The target is a PadR-like transcriptional regulator from Vulcanisaeta, possibly a single domain of it: MSQKALNRLMIKLTKENLWIYIVKLLMERPMYGYEIAKEIRERFNIDITNVGVYVVLYKMERDGLLETFISNGSKMYRLRPDTIELWLRARDFISSILKQVFNCGVDCGPGKT

The starting binder is a nanobody: QVQLVESGGGSVQAGGSLRLSCAASGSTLSLFTMAWFRQAPGKGREGVAVIGRSTAYADAVKGRFTISQDNAKNTLYLQMNSLKPEDTAMYYCAAVIGRGGFVLNLEEPWYNYWGQGTQVTVSS

Predicted complex (target, then binder):
């Protein structure tokens, strides 16, 4: 019973805010949708279907966070110019929660109690 | 928002050299893959050279052109040697976010930041 709240938090911070991880990936280079889905699972250990990733990609394009272009006959994704600033503001918001709630800033981590 | 401004174009005899510069402002070049494109009269815009974690060149310019950048000056360069009349074109600086380990690409749709261009004319 006590783990339901933690599990909800984990889902909210991963699957339900996947855009944070997608922006991180696209800050490295443009990618195909299949590459993004693969990296989400392999790099971040987020258990999400390919369909789930493509739904988020569609919403992100609609919301102006990324744009698409065709390379080798397939759709690729890249960041729009101001998305990095939004992503950094999200980081700052999360950092403030860590400071206010857990009495730590960027120093929170295993072994840093 | 990065803004890109090219310079260093001009007229030169075949066999001569020019160095193009692209000054960037509004962001640091270290966040970007940078490229030079060119457009000859009546032709489409084609990739010439690209720099990210490595470099790549169009076959037509390999061994004659060298792309480089100076991060302290936030400036991209194209050294053009052994120029030929067919190198006559408007030259554009281009950029896209990301310098990760992807294969460097000379295809125009990859780039979403562009300068206004500088003219290079090579007479025979």
């Amino acid at each position: 019973m006590s783990q339901k709240a933690l599990n909800r938090l984990m889902i909210k911070l991963t699957k339900e805010n996947l855009w944070i991880y997608i922006v991180k990936l696209l800050m490295e280079r443009p990618m195909y949708g299949y590459e993004i889905a693969k990296e989400i699972r392999e790099r971040f250990n987020i258990d999400i279907t390919n369909v789930g990733v493509y739904v988020v990609l569609y919403k992100m394009e609609r919301d102006g966070l990324l744009e698409t272009f065709i390379s080798n006959g397939s759709k690729m994704y890249r960041l729009r110019p101001d998305t990095i600033e939004l992503w950094l503001r999200a980081r700052d918001f999360i950092s403030s929660i860590l400071k206010q709630v857990f009495n730590c800033g960027v120093d929170c981590g295993p072994g840093k109690t | 928002q990065v803004q890109l401004v090219e310079s260093g174009g001009g007229s030169v005899q075949a066999g001569g050299s020019l160095r193009l510069s692209c000054a960037a402002s509004g962001s640091t070049l270290s966040l970007f893959t940078m490229a030079w494109f060119r457009q000859a009269p009546g032709k489409g815009r084609e990739g010439v050279a690209v720099i990210g974690r490595s470099t790549a060149y169009a076959d037509a310019v390999k061994g004659r052109f060298t792309i480089s950048q100076d991060n302290a000056k936030n400036t991209l360069y194209l050294q053009m040697n052994s120029l030929k009349p067919e190198d006559t074109a408007m030259y554009y600086c281009a950029a896209v976010i990301g310098r990760g380990g992807f294969v460097l690409n000379l295809e125009e749709p990859w780039y979403n930041y562009w300068g206004q261009g500088t003219q290079v004319t090579v007479s025979s």

The site spans the target's helical residues Leu26 to Glu28, Pro81, Ile84 and Glu85, its strand residues Glu67, Phe69 to Ser71, Met76, Arg78 and Leu79, and its loop residues Arg29, Pro30 and Arg80. The nanobody meets it mainly through its CDR3 loop, where the substitutions lie unless noted. Numbering runs sequentially along each chain and follows no antibody scheme.

All structures and outcomes here come from computer prediction, not measurement. Each variant is built on and compared with the best binder so far, called the template.

## Variant 1

In the starting binder, Val96 rests against target Arg78, Ile97 against target Leu79 and Ile84, and Phe102 against target Arg29 and Pro30, while Gly98 grazes target Met27 to Arg29. What do Val96Leu, Ile97Thr, Gly98Ala and Phe102Gly do together?

Predicted binding is stronger, and this becomes the template. Leu96 now meets target Pro30, Thr97 lies along target Leu79 to Pro81, and Ala98 touches target Arg29. Gly102 has no lasting contact. Elsewhere, Phe32 in CDR1 reaches target Pro81, Arg99 shifts its backbone hydrogen bond from target Glu28 to Met27, and Trp110 stops packing against target Ser71. The loop may settle better without the bulky phenylalanine, but no single substitution can be credited.

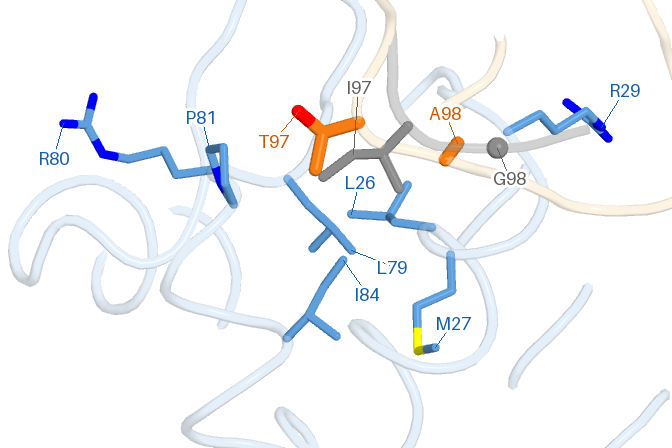
Ile97Thr and Gly98Ala, with old side chains in gray and new ones in orange, beside target Met27, Arg29, Leu79 and Pro81 in blue. Throughout, dashed lines are the polar contacts of just the one model drawn; the text follows the consensus of the predictions, so the two can differ.

## Variant 2

Val103 touches target Arg29, and Tyr113 target Pro81. The backbone of Pro109 hydrogen-bonds to target Arg78, which Tyr111 only brushes. How does the binder fare with Val103Ile, Pro109Leu, Tyr111Trp and Tyr113Val?

Its predicted binding is far weaker, and the template stays. No reliable bound arrangement emerges, so there are no new contacts to inspect. Each substitution changes side-chain size, and any of them might disturb the loop's shape.

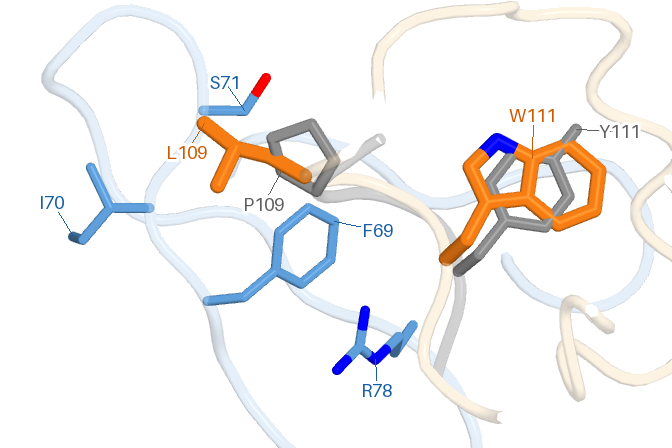
Pro109Leu and Tyr111Trp, overlaid on the template's pose near target Phe69, Ser71 and Arg78.

## Variant 3

Tyr111 makes only glancing contact with target Arg78. What follows from Tyr111Lys alone?

Binding is predicted to be much weaker, and the lysine is dropped. The binder can no longer be placed with confidence. So light a contact hardly explains the loss. The aromatic ring may support CDR3 itself, or a positive charge may sit poorly near the target's arginine.

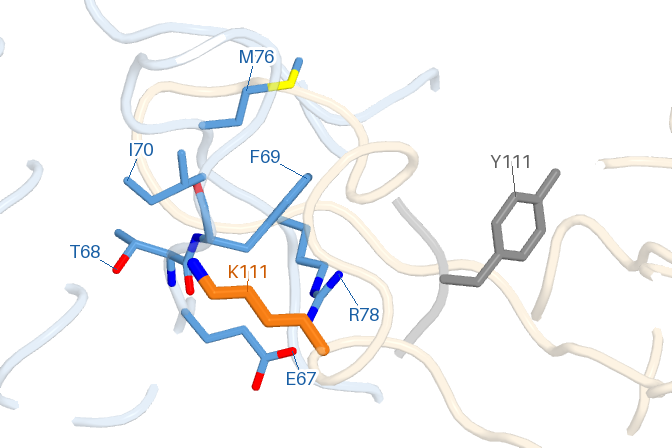
Tyr111Lys, superimposed on the template's pose beside target Glu67, Phe69 and Arg78.

## Variant 4

Pro109 holds target Arg78 through a backbone hydrogen bond. What is the effect of Pro109Val?

Predicted binding is about the same, so the template keeps its proline. Val109 preserves the bond and leans on target Phe69. Both residues offer a backbone carbonyl and a compact nonpolar side chain, which probably explains the tolerance.

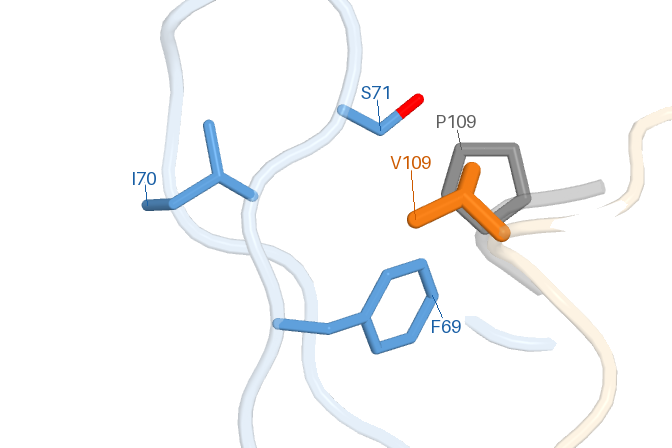
Pro109Val beside target Phe69, Ile70 and Ser71.

## Variant 5

Val103 sits against target Arg29. What happens when Val103Ala trims it to a methyl group?

The result is stronger predicted binding and a new template. Ala103 still touches target Arg29 and adds a main-chain hydrogen bond with target Glu28, while Asn112 gains a bond to the backbone of target Leu79. Removing valine's branches plausibly lets the two backbones draw closer.

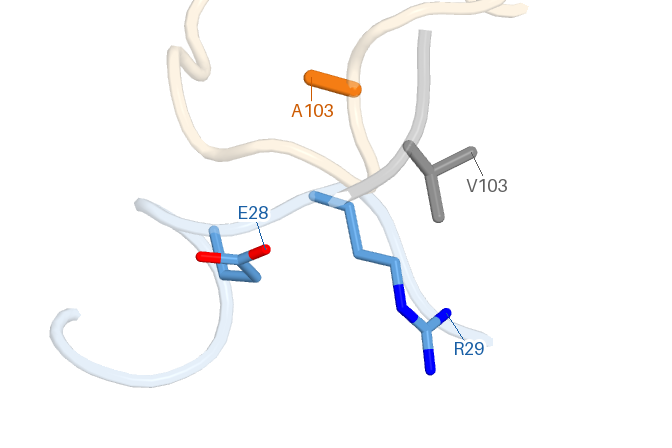
Val103Ala near target Glu28 and Arg29, with the old binder laid onto the new pose.

## Variant 6

Thr97 hydrogen-bonds to the backbone of target Leu79 and touches target Leu79 to Pro81 and Ile84. The backbone of Gly102 bonds to target Glu28. Trp110 nestles among target Pro30, Phe69 and Met76, and its backbone bonds to target Arg78, which Tyr111 skims. What comes of Thr97Val, Gly102Gln, Trp110Phe and Tyr111Glu?

Modelled binding is far weaker, and none is kept. The binder's position is uncertain, leaving the cause open. Valine lacks threonine's hydroxyl, phenylalanine covers less surface than tryptophan, and position 111 has already proved sensitive.

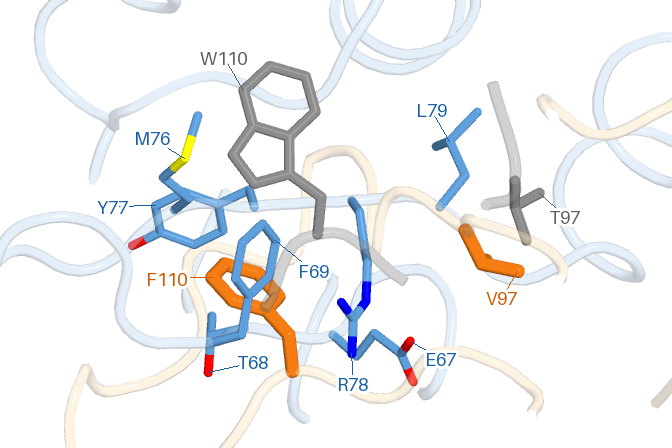
Trp110Phe and Thr97Val, overlaid on the template's pose by target Phe69, Met76, Arg78 and Leu79.

## Variant 7

Leu96 lies against target Pro30. What does Leu96Val, a return to the starting residue, do?

It makes predicted binding much weaker, so leucine stays. Val96 touches target Arg78 instead. Thr97 loses target Pro81, and both hydrogen bonds gained in variant 5 disappear. Leucine's extra reach toward the target's proline ring seems to seat the whole loop.

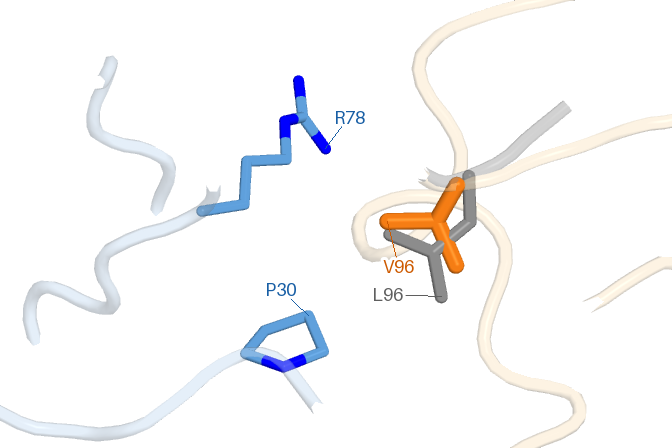
Leu96Val with target Pro30 and Arg78.

## Variant 8

Arg99 and Gly100 both form backbone-to-backbone hydrogen bonds with target Met27, and Gly100 also with target Glu28. How do Arg99His and Gly100Asn affect the binder?

Far weaker binding is predicted, and the pair is set aside. His99 keeps its bond and adds packing against target Met27, Ile84 and Leu88, but Asn100 has no stable contact. Target Arg29 gains Trp110 as a neighbor and loses Ala98, and Asn112 loses its bond to target Leu79. Glycine may allow a close backbone fit that added packing cannot replace, though the two substitutions are not separated.

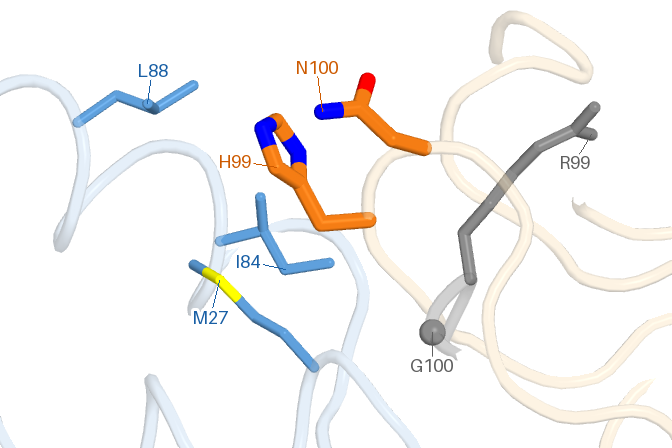
Arg99His and Gly100Asn with target Met27, Ile84 and Leu88, the old binder laid onto the new pose.

## Variant 9

Leu96 contacts target Pro30, Pro109 target Phe69, and Trp110 both of these plus target Met76. The backbones of Pro109 and Trp110 bond to target Arg78, while Asn112 rests on that arginine and bonds to target Glu67 and Leu79. Where do Leu96Ile, Pro109Leu, Trp110Val and Asn112Gln lead?

They lead to much weaker predicted binding, and the template stands. No dependable complex is found. Losing the broad tryptophan ring is a plausible cause, but isoleucine's different branching, glutamine's extra length or the leucine at 109 could also matter.

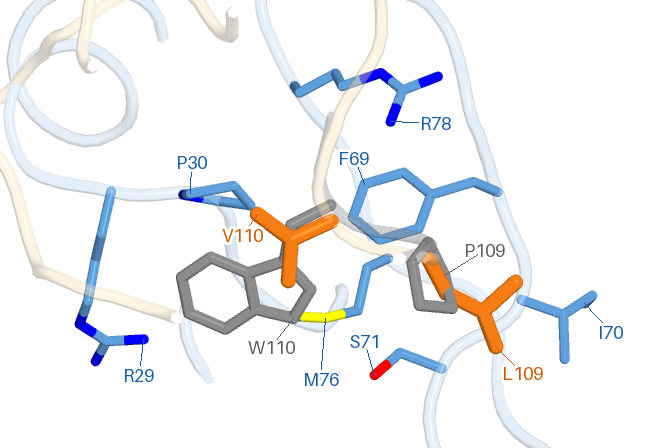
Trp110Val and Pro109Leu, superimposed on the template's pose near target Pro30, Phe69, Met76 and Arg78.

## Variant 10

The backbone of Gly101 bonds to target Glu28, while Pro109 touches target Phe69 and bonds to target Arg78. What results from Gly101Glu with Pro109Val?

Predicted binding comes out stronger, and both enter the template. Val109 keeps proline's contacts, and Glu101 scarcely meets target Glu28. Framework Val2 reaches target Pro81 and Phe32 reaches target Ile84, as Thr97 lets go of target Arg80 and Ile84. The local contacts do not explain the gain. Pro109Val was neutral on an earlier template, which hints that Glu101, or the combination, shifts how the binder sits.

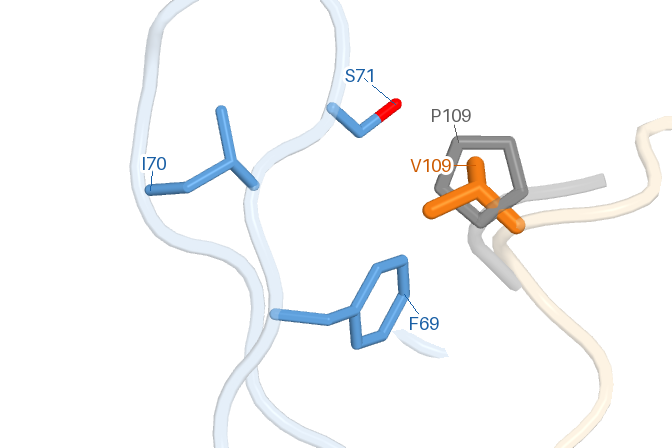
Pro109Val next to target Phe69, Ile70 and Ser71.

## Variant 11

Arg99 pairs its backbone with that of target Met27. Asn112 lies against target Arg78 and hydrogen-bonds to target Glu67 and the backbone of target Leu79. What do Arg99Asn and Asn112Glu bring?

Computed binding is far weaker, and neither is retained. With no trustworthy placement, the reason is conjecture. Glutamate lacks asparagine's hydrogen-bond donor and may repel target Glu67, although position 99 could contribute.

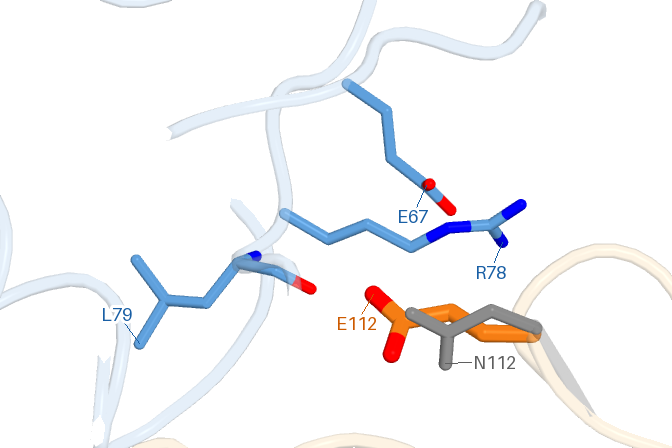
Asn112Glu, overlaid on the template's pose beside target Glu67, Arg78 and Leu79.

## Variant 12

Asn112 bridges target Glu67 and the backbone of target Leu79 while touching target Arg78. How does Asn112Trp alone compare?

This variant is predicted to bind much more weakly, so asparagine remains. Trp112 still bonds to target Glu67 and packs against it and target Arg78, but the bond to target Leu79 is gone. A small amide can both donate and accept hydrogen bonds, and it appears to fit here in a way the bulky indole cannot.

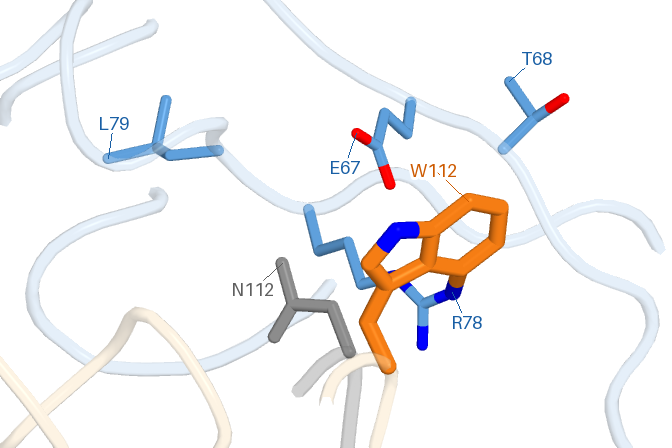
Asn112Trp among target Glu67, Arg78 and Leu79.

## Variant 13

Gly102 lightly brushes target Glu28 and Arg29, and Tyr113 rests on target Pro81. What happens with Gly102Met and Tyr113Leu?

Predicted binding becomes far weaker, leaving the template unchanged. The bound position is unresolved. Methionine may crowd a turn that suits glycine, or leucine may be a poor substitute for a flat ring against the target's proline.

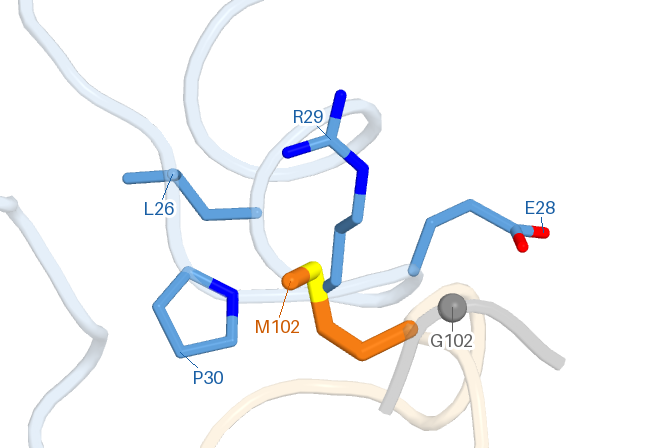
Gly102Met, superimposed on the template's pose near target Glu28, Arg29 and Pro30.

## Variant 14

Leu31 in CDR1 just reaches target Ile84 and Glu85, and Arg53 in CDR2 forms a salt bridge with target Glu28. What is the net effect of Leu31Tyr and Arg53Ser?

Predicted binding is essentially unchanged, and the template is retained. Tyr31 settles against target Ile84 and Leu88, while Ser53 makes no consistent contact. The new packing may offset the lost salt bridge, or neither may matter much.

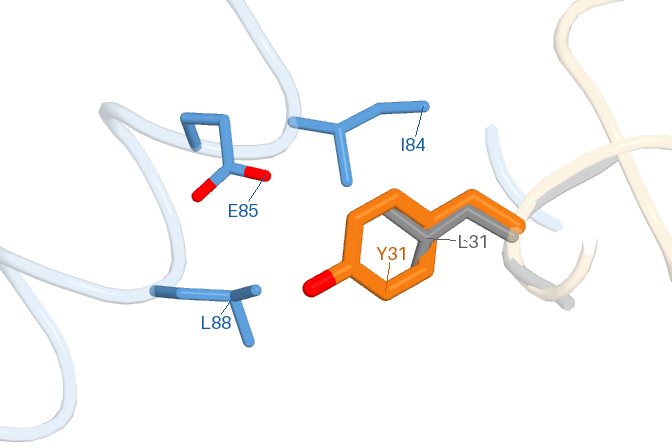
Leu31Tyr beside target Ile84, Glu85 and Leu88.

## Variant 15

Gly100 shares a backbone hydrogen bond with target Glu28, Gly102 grazes target Glu28 and Arg29, and Ala103 touches target Arg29. Val109 contacts target Phe69 and Arg78. How do Gly100Ser, Gly102Ala, Ala103Val and Val109Pro play out?

Binding is weaker in the prediction, and the set is not adopted. Ser100 bonds to the backbone of target Glu28 in place of the main-chain pairing, Ala102 and Val103 have no lasting contact, and Pro109 keeps valine's contacts. Added bulk may lift the turn off the target, which would agree with variant 5.

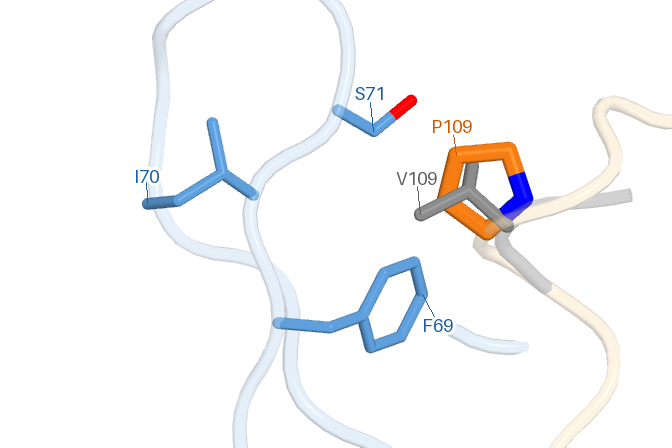
Val109Pro by target Phe69, Ile70 and Ser71.

## Variant 16

Arg53 pairs its charge with target Glu28, and Tyr113 lies on target Pro81. What do Arg53Gln and Tyr113Phe do?

Predicted binding holds roughly level, and the template stays. Gln53 loses the salt bridge, while Phe113 still covers target Pro81. The ring at 113 probably matters more than its hydroxyl. Together with variant 14, this also suggests that the salt bridge is dispensable.

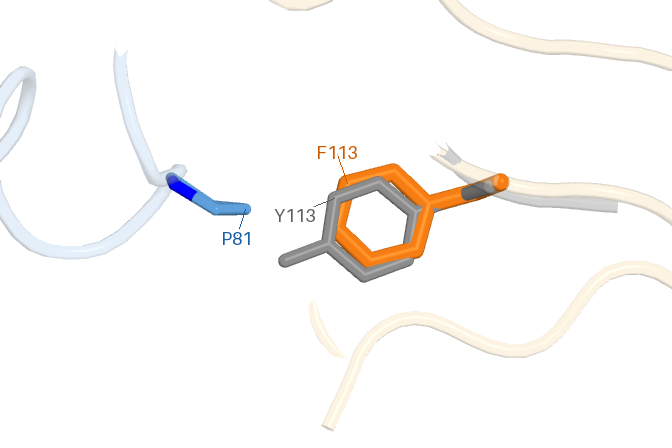
Tyr113Phe with target Pro81.

## Variant 17

Leu31 skims target Ile84 and Glu85, Arg99 bonds to the backbone of target Met27, Asn112 engages target Glu67, Arg78 and Leu79, and Tyr113 touches target Pro81. What follows from Leu31Phe, Arg99Phe, Asn112Arg and Tyr113Phe?

Much weaker binding is predicted, and none is carried forward. The binder has no convincing placement. Asn112Arg is a reasonable suspect, since every variant replacing that asparagine fares badly, but the other substitutions cannot be cleared.

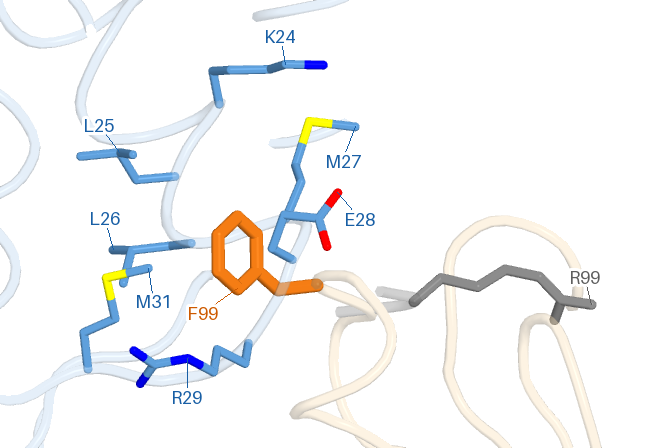
Arg99Phe, overlaid on the template's pose near target Met27, Glu28 and Arg29.

## The best design and what the target wants

The best design overall is variant 10: QVQLVESGGGSVQAGGSLRLSCAASGSTLSLFTMAWFRQAPGKGREGVAVIGRSTAYADAVKGRFTISQDNAKNTLYLQMNSLKPEDTAMYYCAALTARGEGALNLEEVWYNYWGQGTQVTVSS

It carries Val96Leu, Ile97Thr, Gly98Ala, Gly101Glu, Phe102Gly, Val103Ala and Pro109Val. Its predicted binding is far stronger than the starting binder's, and its interface is modelled with confidence.

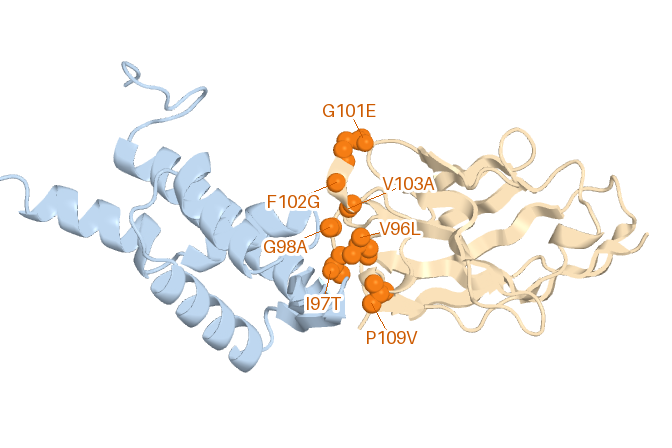
The final complex, with the target in pale blue, the binder in pale orange and side chains that differ from the start as orange spheres.

The predictions favor a CDR3 that lays its backbone along target Met27 and Glu28 and covers the nonpolar surfaces nearby. The clearest evidence, from single substitutions, supports leucine at 96 to reach target Pro30, a small alanine at 103 against target Arg29, and asparagine at 112 to link target Glu67 and Leu79. Tyrosine is also strongly preferred to lysine at 111, despite its slight contact.

Grouped substitutions point less firmly to threonine at 97 for its bond to target Leu79, small residues at 98, 100 and 102, tryptophan at 110 across target Pro30, Phe69 and Met76, and an aromatic ring at 113 on target Pro81. Binder position 109 accepts proline or valine, and positions 31 and 53 appear to allow some freedom. The predictions argue against shortening the binder's Leu96, adding bulk at 100, 102 or 103, putting a charge at 111, or replacing Asn112 with a larger or charged side chain.